Antibody design against a UPF0235 protein

The target is UPF0235 protein HYPDE_39368 from Pseudomonadota.

Target sequence: MSDVRDGAFPERKPWRHGAACVIAHFRLTPKSSKDAVEGVTSTSDGPAFQARVRAVPEHGAANEALEELVARWLNLPKRSVSLASGGKSRLKALRIAGEPEALDRLLQMKINEFQR

Starting antibody Fv, numbered sequentially along each chain: VH: QVQLQQSDAELVKPGASVKISCKASGYDITKYFIHWVKQKPEQGLEWIGYIYLLVEFTKYNEKFKGKATLTADKSSSTAYMQLNSLTSEDSAVYFCKMYPDDYWGQGTTLTVSS VL: DIVMTQSQKFMSTSLGNRVSVTCKASQNIGTVLAWFQQKPGQSPKTLIYSASKRYSGVPDRFTGSGSGTDFTLTINNVQSEDLAEYFCQQNYTTPRTFGGGTKLEIK

In silico complex, binder last:
């Protein structure tokens, strides 16, 4: 019986718990017609939220736009969201400050909203 | 610019209940994790729990389950902690605190005296 | 519950000196530790989070170090306004727990 993904069990989520935060993974499409988080997609590093921003991918503008987009998407303070890794990559890890158990519920609620 | 204003000090009798308020003027409290902390001079600081109103989630220190109840009201931007079945061990200063920003209320002194 | 121990309840020093406040966790908490300052009659204020990261507005003379079970808050060039009590707190697991505090006196 094959796994859904290499080493996965059961559904791997696009986030994990960190110290007083979650680390959430995004695939970013910069220079887009809109700013949106649009679903979950597979990447070489596992599942990630699919995000697009209008900002160009220069001098950190796309990274900053992603941070702002994610804060609005989750209704969290702007400073709660910061880039943890992936500065020049389209595969980003964002630190989302908060209580991990509560953020689990928030992020799952957002995933469920994609199916509506 | 965020100001956390807690309700005034309380003097109450054993067995009573009290409801301490924490008003977060200038902010949408659904964006924050509102923590409560108990402080006694000789026993230090104890974490009571937090509320995250956006997903209606509360988490309690097991020591305070049944003792404390955390609620919040978005329209008044106010968080509340109710303490039940008060004893002299509940006499303390109680703080509310926002997270991820580091804003504390001024504290509410509770004295439980027969 | 994770027990946080600050073995020094009181410390005394002079202006300009370096002091170190220690905190020991009863189990490995990685770097999930904060330091708070509380001046007499005031609310606590966060100084350090994630063991070593300074909170916005906190002077450079406050530094945090350590990981695992042993943590240190170092105050360089102690100033008169540093008269306070200092607490560590772990956020690694619930319940969140605090150290017993260390009162710093300036002679």
């Amino acid at each position: 019986m094959s796994d859904v993904r290499d080493g996965a069990f059961p559904e791997r989520k696009p986030w994990r718990h960190g110290a007083a935060c979650v680390i959430a993974h995004f695939r970013l499409t910069p220079k887009s017609s809109k700013d949106a988080v649009e679903g979950v997609t597979s990447t070489s590093d596992g599942p990630a939220f699919q995000a697009r921003v209008r900002a160009v991918p220069e001098h950190g503008a796309a990274n900053e736009a992603l941070e702002e987009l994610v804060a609005r998407w989750l209704n969290l303070p702007k400073r709660s969201v910061s880039l943890a890794s992936g500065g020049k990559s389209r595969l980003k890890a964002l630190r989302i400050a908060g209580e991990p158990e509560a953020l689990d519920r928030l992020l799952q609620m957002k995933i469920n909203e994609f199916q509506r | 610019q965020v100001q956390l204003q807690q309700s005034d000090a309380e003097l109450v009798k054993p067995g009573a209940s009290v409801k301490i308020s924490c008003k977060a003027s200038g902010y949408d409290i659904t964006k924050y994790f509102i923590h409560w902390v108990k402080q006694k001079p000789e026993q230090g600081l104890e974490w009571i729990g937090y509320i995250y109103l956006l997903v209606e989630f509360t988490k309690y220190n097991e020591k305070f389950k049944g003792k404390a109840t955390l609620t919040a009201d978005k329209s008044s931007s106010t968080a509340y902690m109710q303490l039940n079945s008060l004893t002299s061990e509940d006499s303390a200063v109680y703080f509310c605190k926002m997270y991820p920003d580091d804003y504390w209320g001024q504290g509410t002194t509770l004295t439980v005296s027969s | 519950d994770i027990v946080m121990t600050q073995s020094q309840k009181f410390m005394s020093t002079s202006l300009g000196n370096r002091v170190s406040v220690t905190c020991k966790a009863s189990q490995n908490i990685g770097t999930v530790l904060a330091w708070f300052q509380q001046k007499p009659g005031q609310s606590p204020k966060t100084l350090i989070y994630s063991a070593s990261k300074r909170y916005s507005g906190v002077p450079d003379r406050f530094t945090g170090s350590g990981s695992g079970t042993d943590f240190t808050l170092t105050i360089n060039n102690v100033q008169s306004e540093d008269l306070a009590e200092y607490f560590c707190q772990q956020n690694y697991t619930t319940p969140r727990t605090f150290g017993g505090g260390t009162k710093l006196e300036i002679k």

Nothing here was measured, and all structures and effects on binding are a model's predictions.

The first trial makes the replacement VH D101→W in CDR-H3, where the aspartate forms a salt bridge with target R79. Predicted binding is about the same, so the starting design remains the current lead. The tryptophan lies against target P77, R79 and S80, and this broader contact may compensate for the lost charge pair.

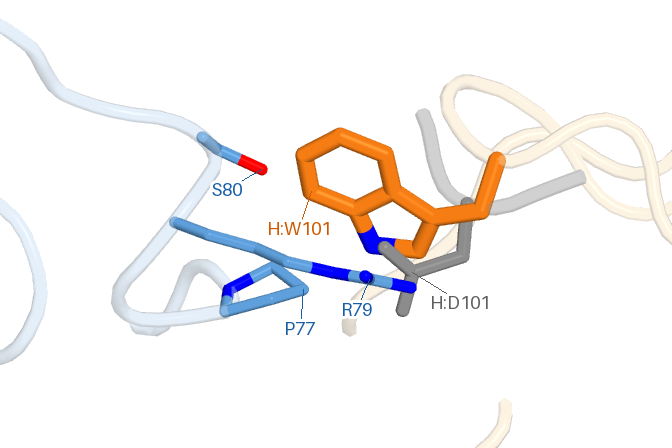
VH D101→W near target P77, R79 and S80, with the old side chain gray, the new one orange and target residues blue. Dashes in these pictures mark polar contacts in a single prediction; the text goes by what most predictions agree on, which may be fewer bonds.

Trial 2 tests VL Y55→H in CDR-L2, at a tyrosine that only grazes target R79. The predicted effect is neutral. Histidine makes no lasting contact with the target, and there was probably little here to lose.

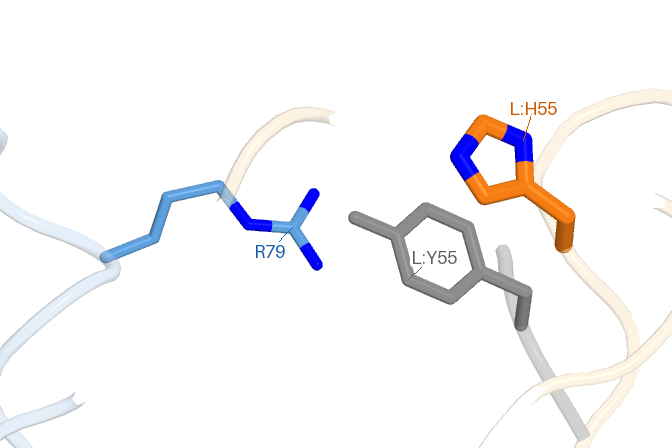
VL Y55→H beside target R79.

Trial 3 combines VH Y52→R with VL Y55→R. The VH tyrosine, in CDR-H2, rests against target L76, A102 and L106, while the VL tyrosine brushes target R79. The pair is computed to be strongly unfavorable and is discarded. The model cannot place this antibody reliably, so there are no new contacts to read. One arginine may bring a charge onto a nonpolar patch and the other may repel target R79, but their effects cannot be separated.

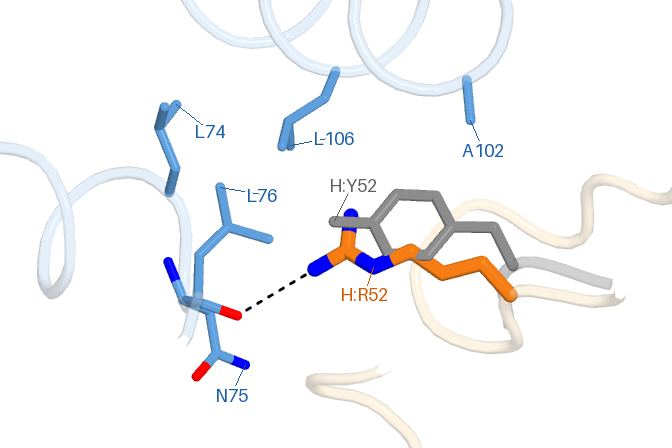
VH Y52→R with target L74, N75, L76, A102 and L106.

Trial 4 pairs VH Y50→Q in CDR-H2 with VL R96→S in CDR-L3. The tyrosine contacts target E99 and A102, and the arginine forms a salt bridge with that same glutamate. There is no clear predicted gain or loss, and neither replacement is kept. Glutamine hydrogen-bonds to target E99, while serine has no steady partner. VH H35 loses its hold on target E99 and VH F57 leaves target R105, but VH L54 and V55 gain contacts along the target helix bearing A102, R105 and M109. These shifts may cancel.

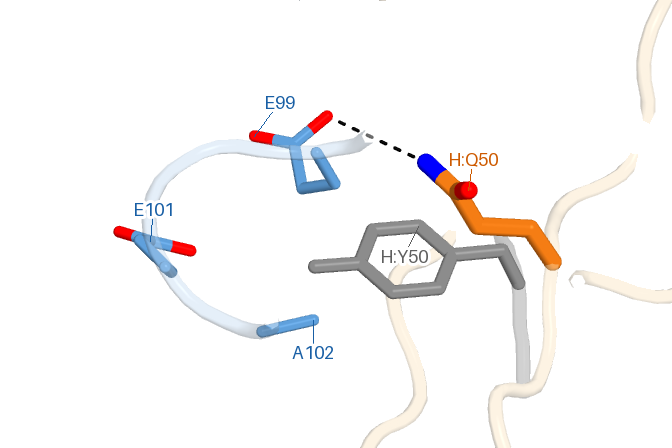
VH Y50→Q with target E99, E101 and A102.

Trial 5 makes VL R96→A alone, removing the arginine that pairs with target E99. This is expected neither to help nor to hurt. Alanine makes no steady contact, so the salt bridge appears dispensable, as it did with serine. Charge pairs often earn little because both partners must give up water to form them.

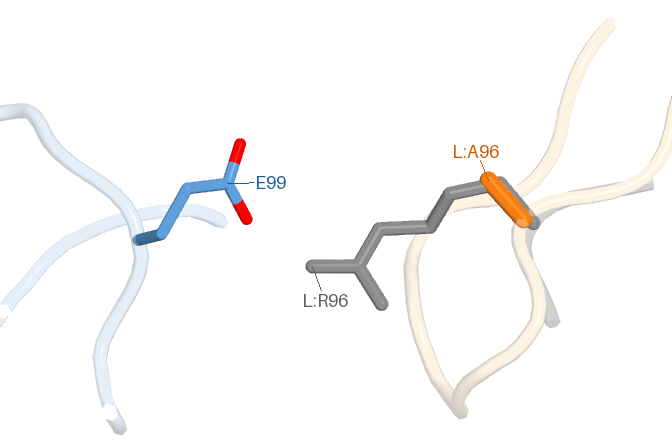
VL R96→A and target E99.

In trial 6 the replacement is VL V32→N, at a CDR-L1 valine that touches target A19. The variant is a better predicted binder and becomes the current lead. Asparagine touches the same alanine, so the contacts do not explain the gain. A polar side chain may simply suit this spot beside a target loop.

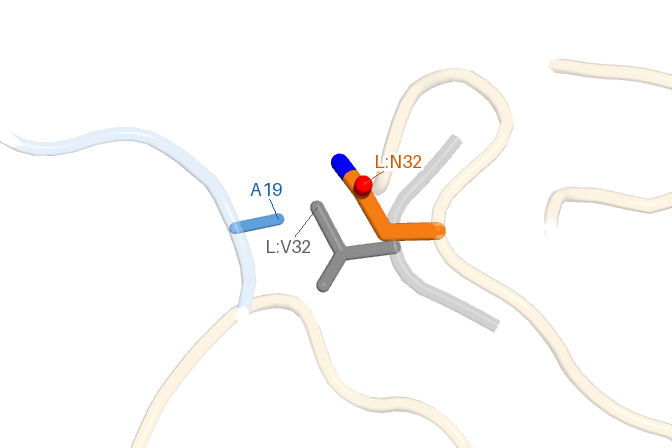
VL V32→N beside target A19.

Trial 7 tests VH L54→Q in CDR-H2, where leucine leans on target L106. The predicted effect is positive, and the current lead now carries both VL N32 and VH Q54. Glutamine hydrogen-bonds to the backbone of target L74 and N75, where a helix gives way to a loop. Backbone groups at a helix end often lack partners, and an amide can satisfy them where leucine cannot. That probably outweighs the lost nonpolar contact.

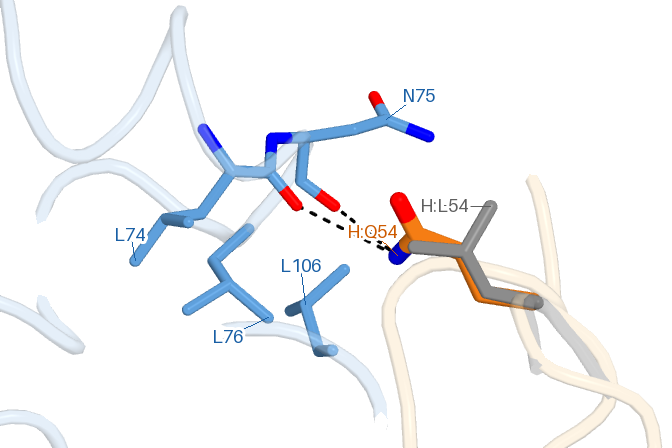
VH L54→Q with target L74, N75, L76 and L106.

Trial 8 makes VH Y99→F in CDR-H3. The tyrosine hydrogen-bonds to the backbone of target A20 and lies over target A97 and G98. Predicted binding holds level, and tyrosine stays. Without the hydroxyl the hydrogen bond is gone, and the ring contacts target G98 and E99. The bond seems to contribute little overall.

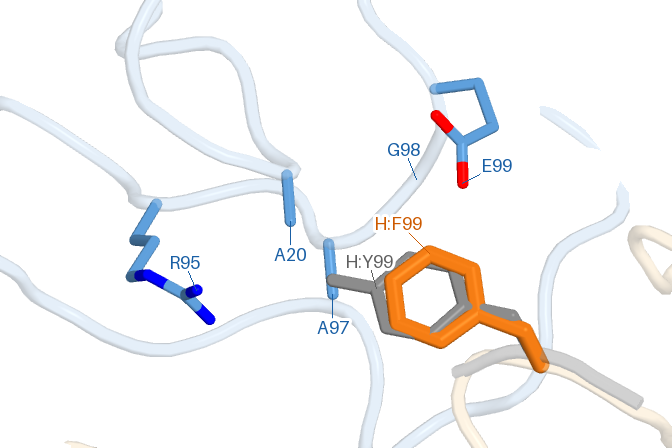
VH Y99→F with target A20, R95, A97, G98 and E99.

Trial 9 adds a hydroxyl with VH F57→Y, on a CDR-H2 ring that sits against target E101, A102 and R105. The replacement is computed to be neutral. Tyrosine meets the same residues without forming a hydrogen bond to the target, which suggests that the shared ring supplies the contact.

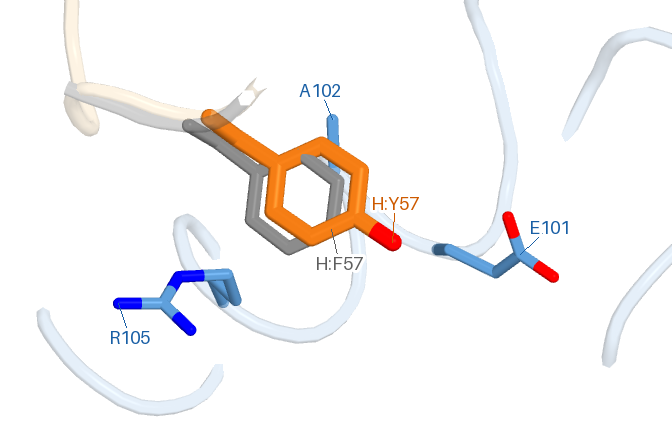
VH F57→Y with target E101, A102 and R105.

Trial 10 tries VH Y99→G, deleting the side chain that reaches target A20, A97 and G98. The variant is neither a better nor a poorer predicted binder and is not adopted. Glycine has no steady contact with the target. Together with the phenylalanine result, this suggests that even a well-connected side chain can add little net benefit.

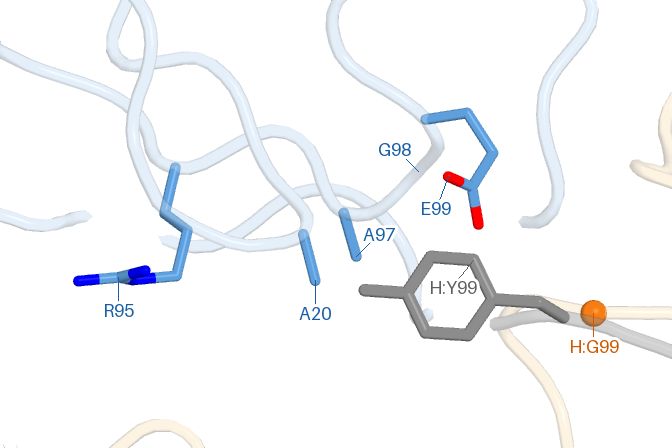
VH Y99→G with target A20, R95, A97, G98 and E99.

Trial 11 makes VH Y50→R, at the tyrosine lying against target E99 and A102. The result is a large predicted loss, and the replacement is dropped. No dependable bound structure emerges, so any explanation is tentative. Arginine looks suited to target E99 and E101, but those glutamates already pair with VL R96 and VH K59, and another positive charge may crowd the site. Since glutamine was tolerated here alongside VL R96→S, the incoming arginine is a likelier cause than the missing ring.

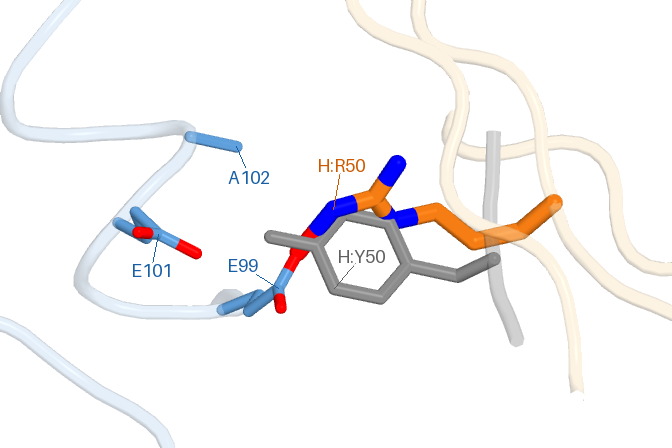
VH Y50→R with target E99, E101 and A102.

Trial 12 tests VH Y52→G. In the current lead, this tyrosine contacts target A102 and L106. The predicted effect is negligible, and the tyrosine is retained. Glycine makes no steady contact, but its neighbors adjust. VH F33 reaches target L76, the backbone of VH T30 hydrogen-bonds to target N75, and VH Y50 hydrogen-bonds to target E101. Meanwhile VH Q54 loses its bond to target N75, and VH K59 its salt bridge with target E101. The rearrangement may cover for the ring, and ring loss alone seems unlikely to explain trial 3.

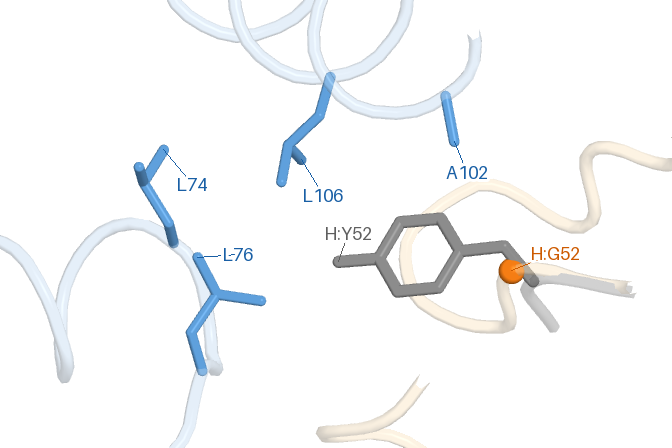
VH Y52→G with target L74, L76, A102 and L106.

Trial 13 makes VL T31→N, at a CDR-L1 threonine with no persistent target contact. Predicted binding is essentially unchanged. Asparagine does not engage the target either, although it adjoins VL N32, which does.

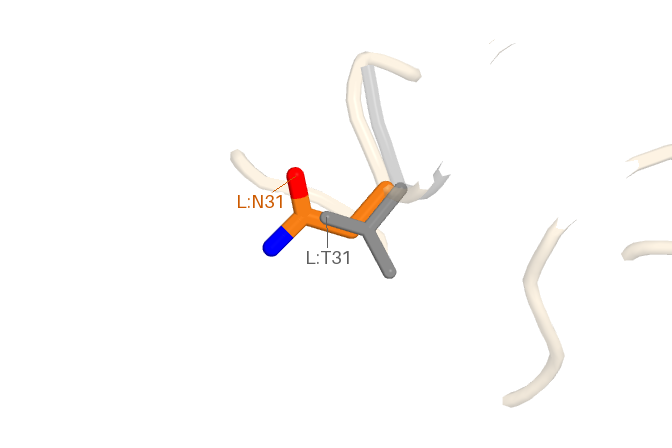
VL T31→N, with the old binder laid onto the new pose and no target residue near enough to draw.

Trial 14 puts a nonpolar side chain in place of the same unengaged threonine, with VL T31→L. This too is computed to be neutral, so threonine stays. Leucine also finds no partner, suggesting that the position lies outside the interface.

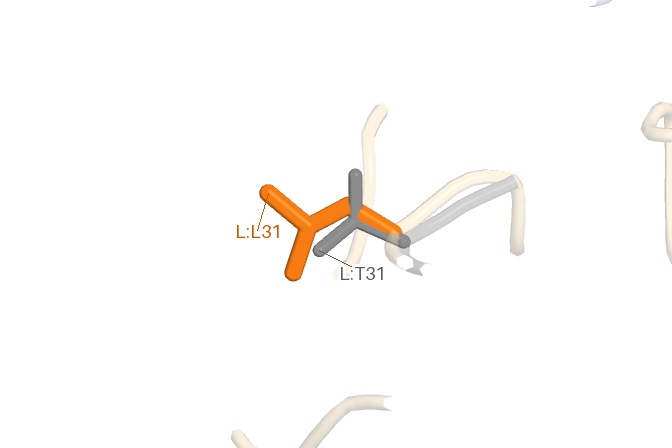
VL T31→L, with the old binder laid onto the new pose and no target residue close enough to show.

Trial 15 enlarges a CDR-H1 ring with VH F33→W. The phenylalanine contacts target G98, E99 and L103. No predicted gain or loss follows, and the current lead stands. Tryptophan keeps those contacts and adds target L76 and A102, but VH Y50 loses its contact with target A102. The larger ring may partly take over surface that a neighbor already covered.

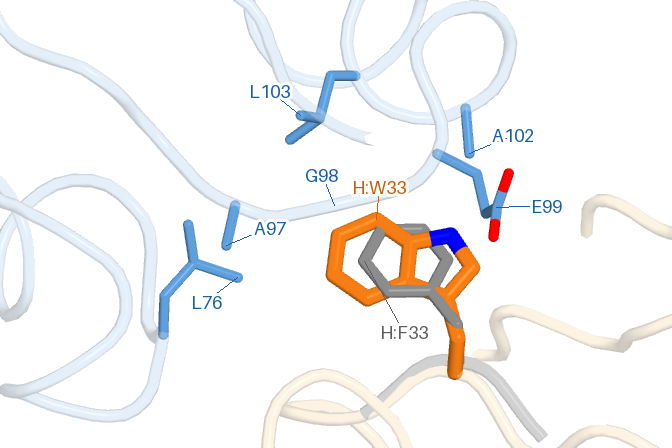
VH F33→W with target L76, A97, G98, E99, A102 and L103.

Trial 16 makes VH Y32→F, at the CDR-H1 tyrosine resting on target P77. It is expected to make little difference and is not kept. Phenylalanine rests on the proline too. Aromatic rings pair well with proline, and the hydroxyl appears unnecessary.

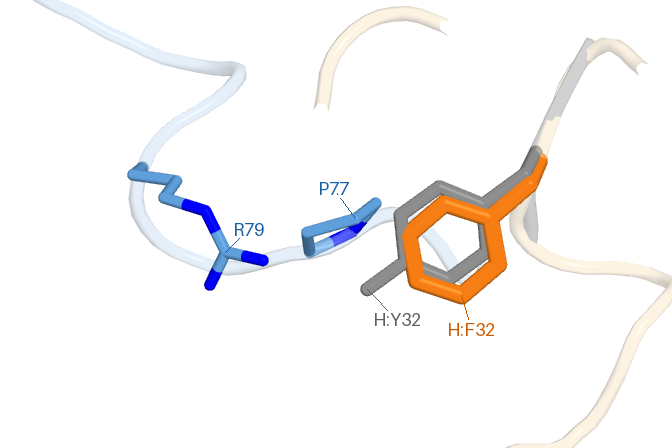
VH Y32→F with target P77 and R79.

Trial 17 combines VH Y52→F and VH V55→I in CDR-H2. The tyrosine touches target A102 and L106, and the valine touches target R105 and L106. Together the replacements give a predicted gain, and both enter the current lead. Each keeps those contacts, while phenylalanine adds target L76 and isoleucine adds target M109. VH Y50 also gains a hydrogen bond to target E101 as VH K59 loses its salt bridge, though that exchange occurred in trial 12 without net benefit. Fuller coverage of the nonpolar patch is the likelier reason, but neither replacement can be credited alone.

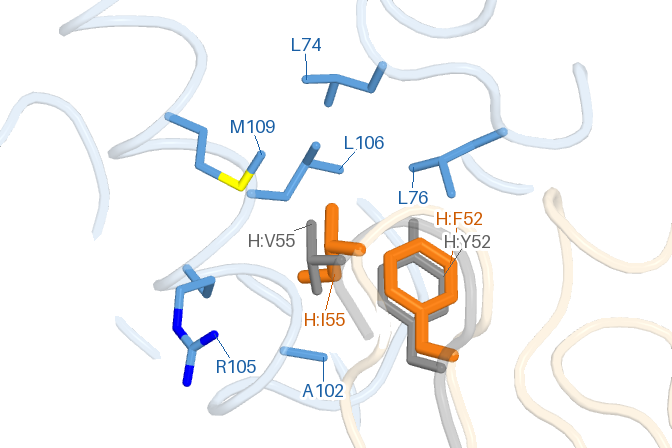
VH V55→I and VH Y52→F with target L74, L76, A102, R105, L106 and M109.

Trial 18 pairs VH T30→R in CDR-H1 with VH F57→L. The threonine hydrogen-bonds to target N75, and the phenylalanine lies against target E101, A102 and R105. The predicted effect is about nil, and neither is adopted. Arginine only skims target N75, and leucine retains just target A102. VH F52 also loses target A102, and VH I55 loses target L106. The contacts do not explain why this thinner interface fares as well.

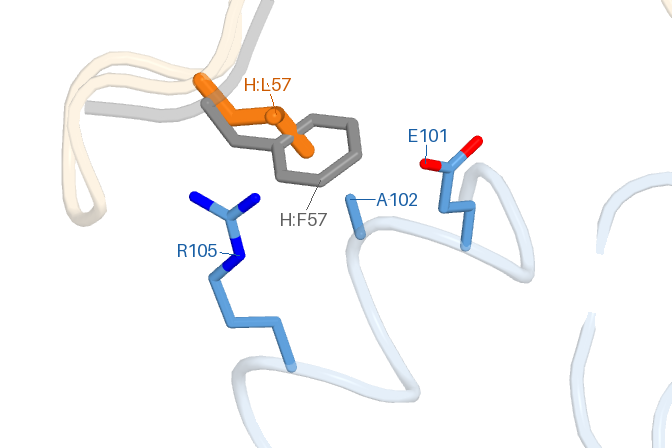
VH F57→L with target E101, A102 and R105.

The best design overall comes from trial 17 and carries VL V32→N, VH L54→Q, VH Y52→F and VH V55→I. It is a far better predicted binder than the starting antibody, and its interface is modelled with confidence.

Final sequences: VH: QVQLQQSDAELVKPGASVKISCKASGYDITKYFIHWVKQKPEQGLEWIGYIFLQIEFTKYNEKFKGKATLTADKSSSTAYMQLNSLTSEDSAVYFCKMYPDDYWGQGTTLTVSS VL: DIVMTQSQKFMSTSLGNRVSVTCKASQNIGTNLAWFQQKPGQSPKTLIYSASKRYSGVPDRFTGSGSGTDFTLTINNVQSEDLAEYFCQQNYTTPRTFGGGTKLEIK

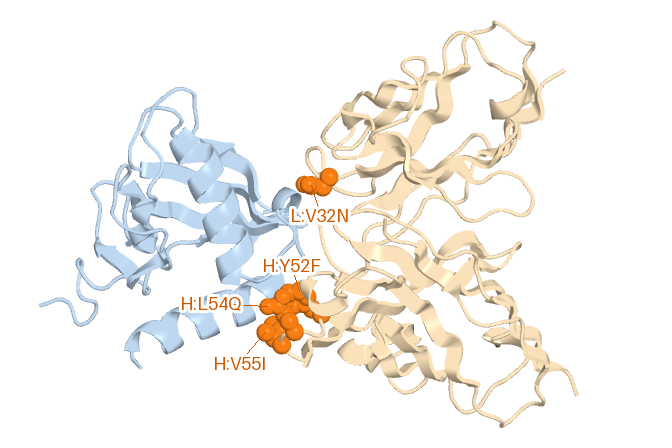
The final complex, with the target pale blue, the binder pale orange and side chains that differ from the start as orange spheres.

For this target, the predictions favor an interface carried mainly by VH. Target L76, A102, L103, L106 and M109 offer a nonpolar surface, covered by VH F33 and by the jointly favored VH F52 and I55, with VH F57 alongside. At its border, the predictions favor glutamine at VH 54, which in the final model bonds to the backbone of target N75. They also favor asparagine over valine at VL 32, beside target A19. Either tyrosine or phenylalanine at VH 32 suits target P77, and uncharged VH Y50 sits with VH H35 against target E99.

The salt bridges from VH D101 and VL R96 appear replaceable, as does the side chain of VH Y99, and neither replacement at VL 31 offers a predicted gain. The predictions argue most strongly against arginine at VH 50, despite the nearby target glutamates, and against the combination of arginines at VH 52 and VL 55.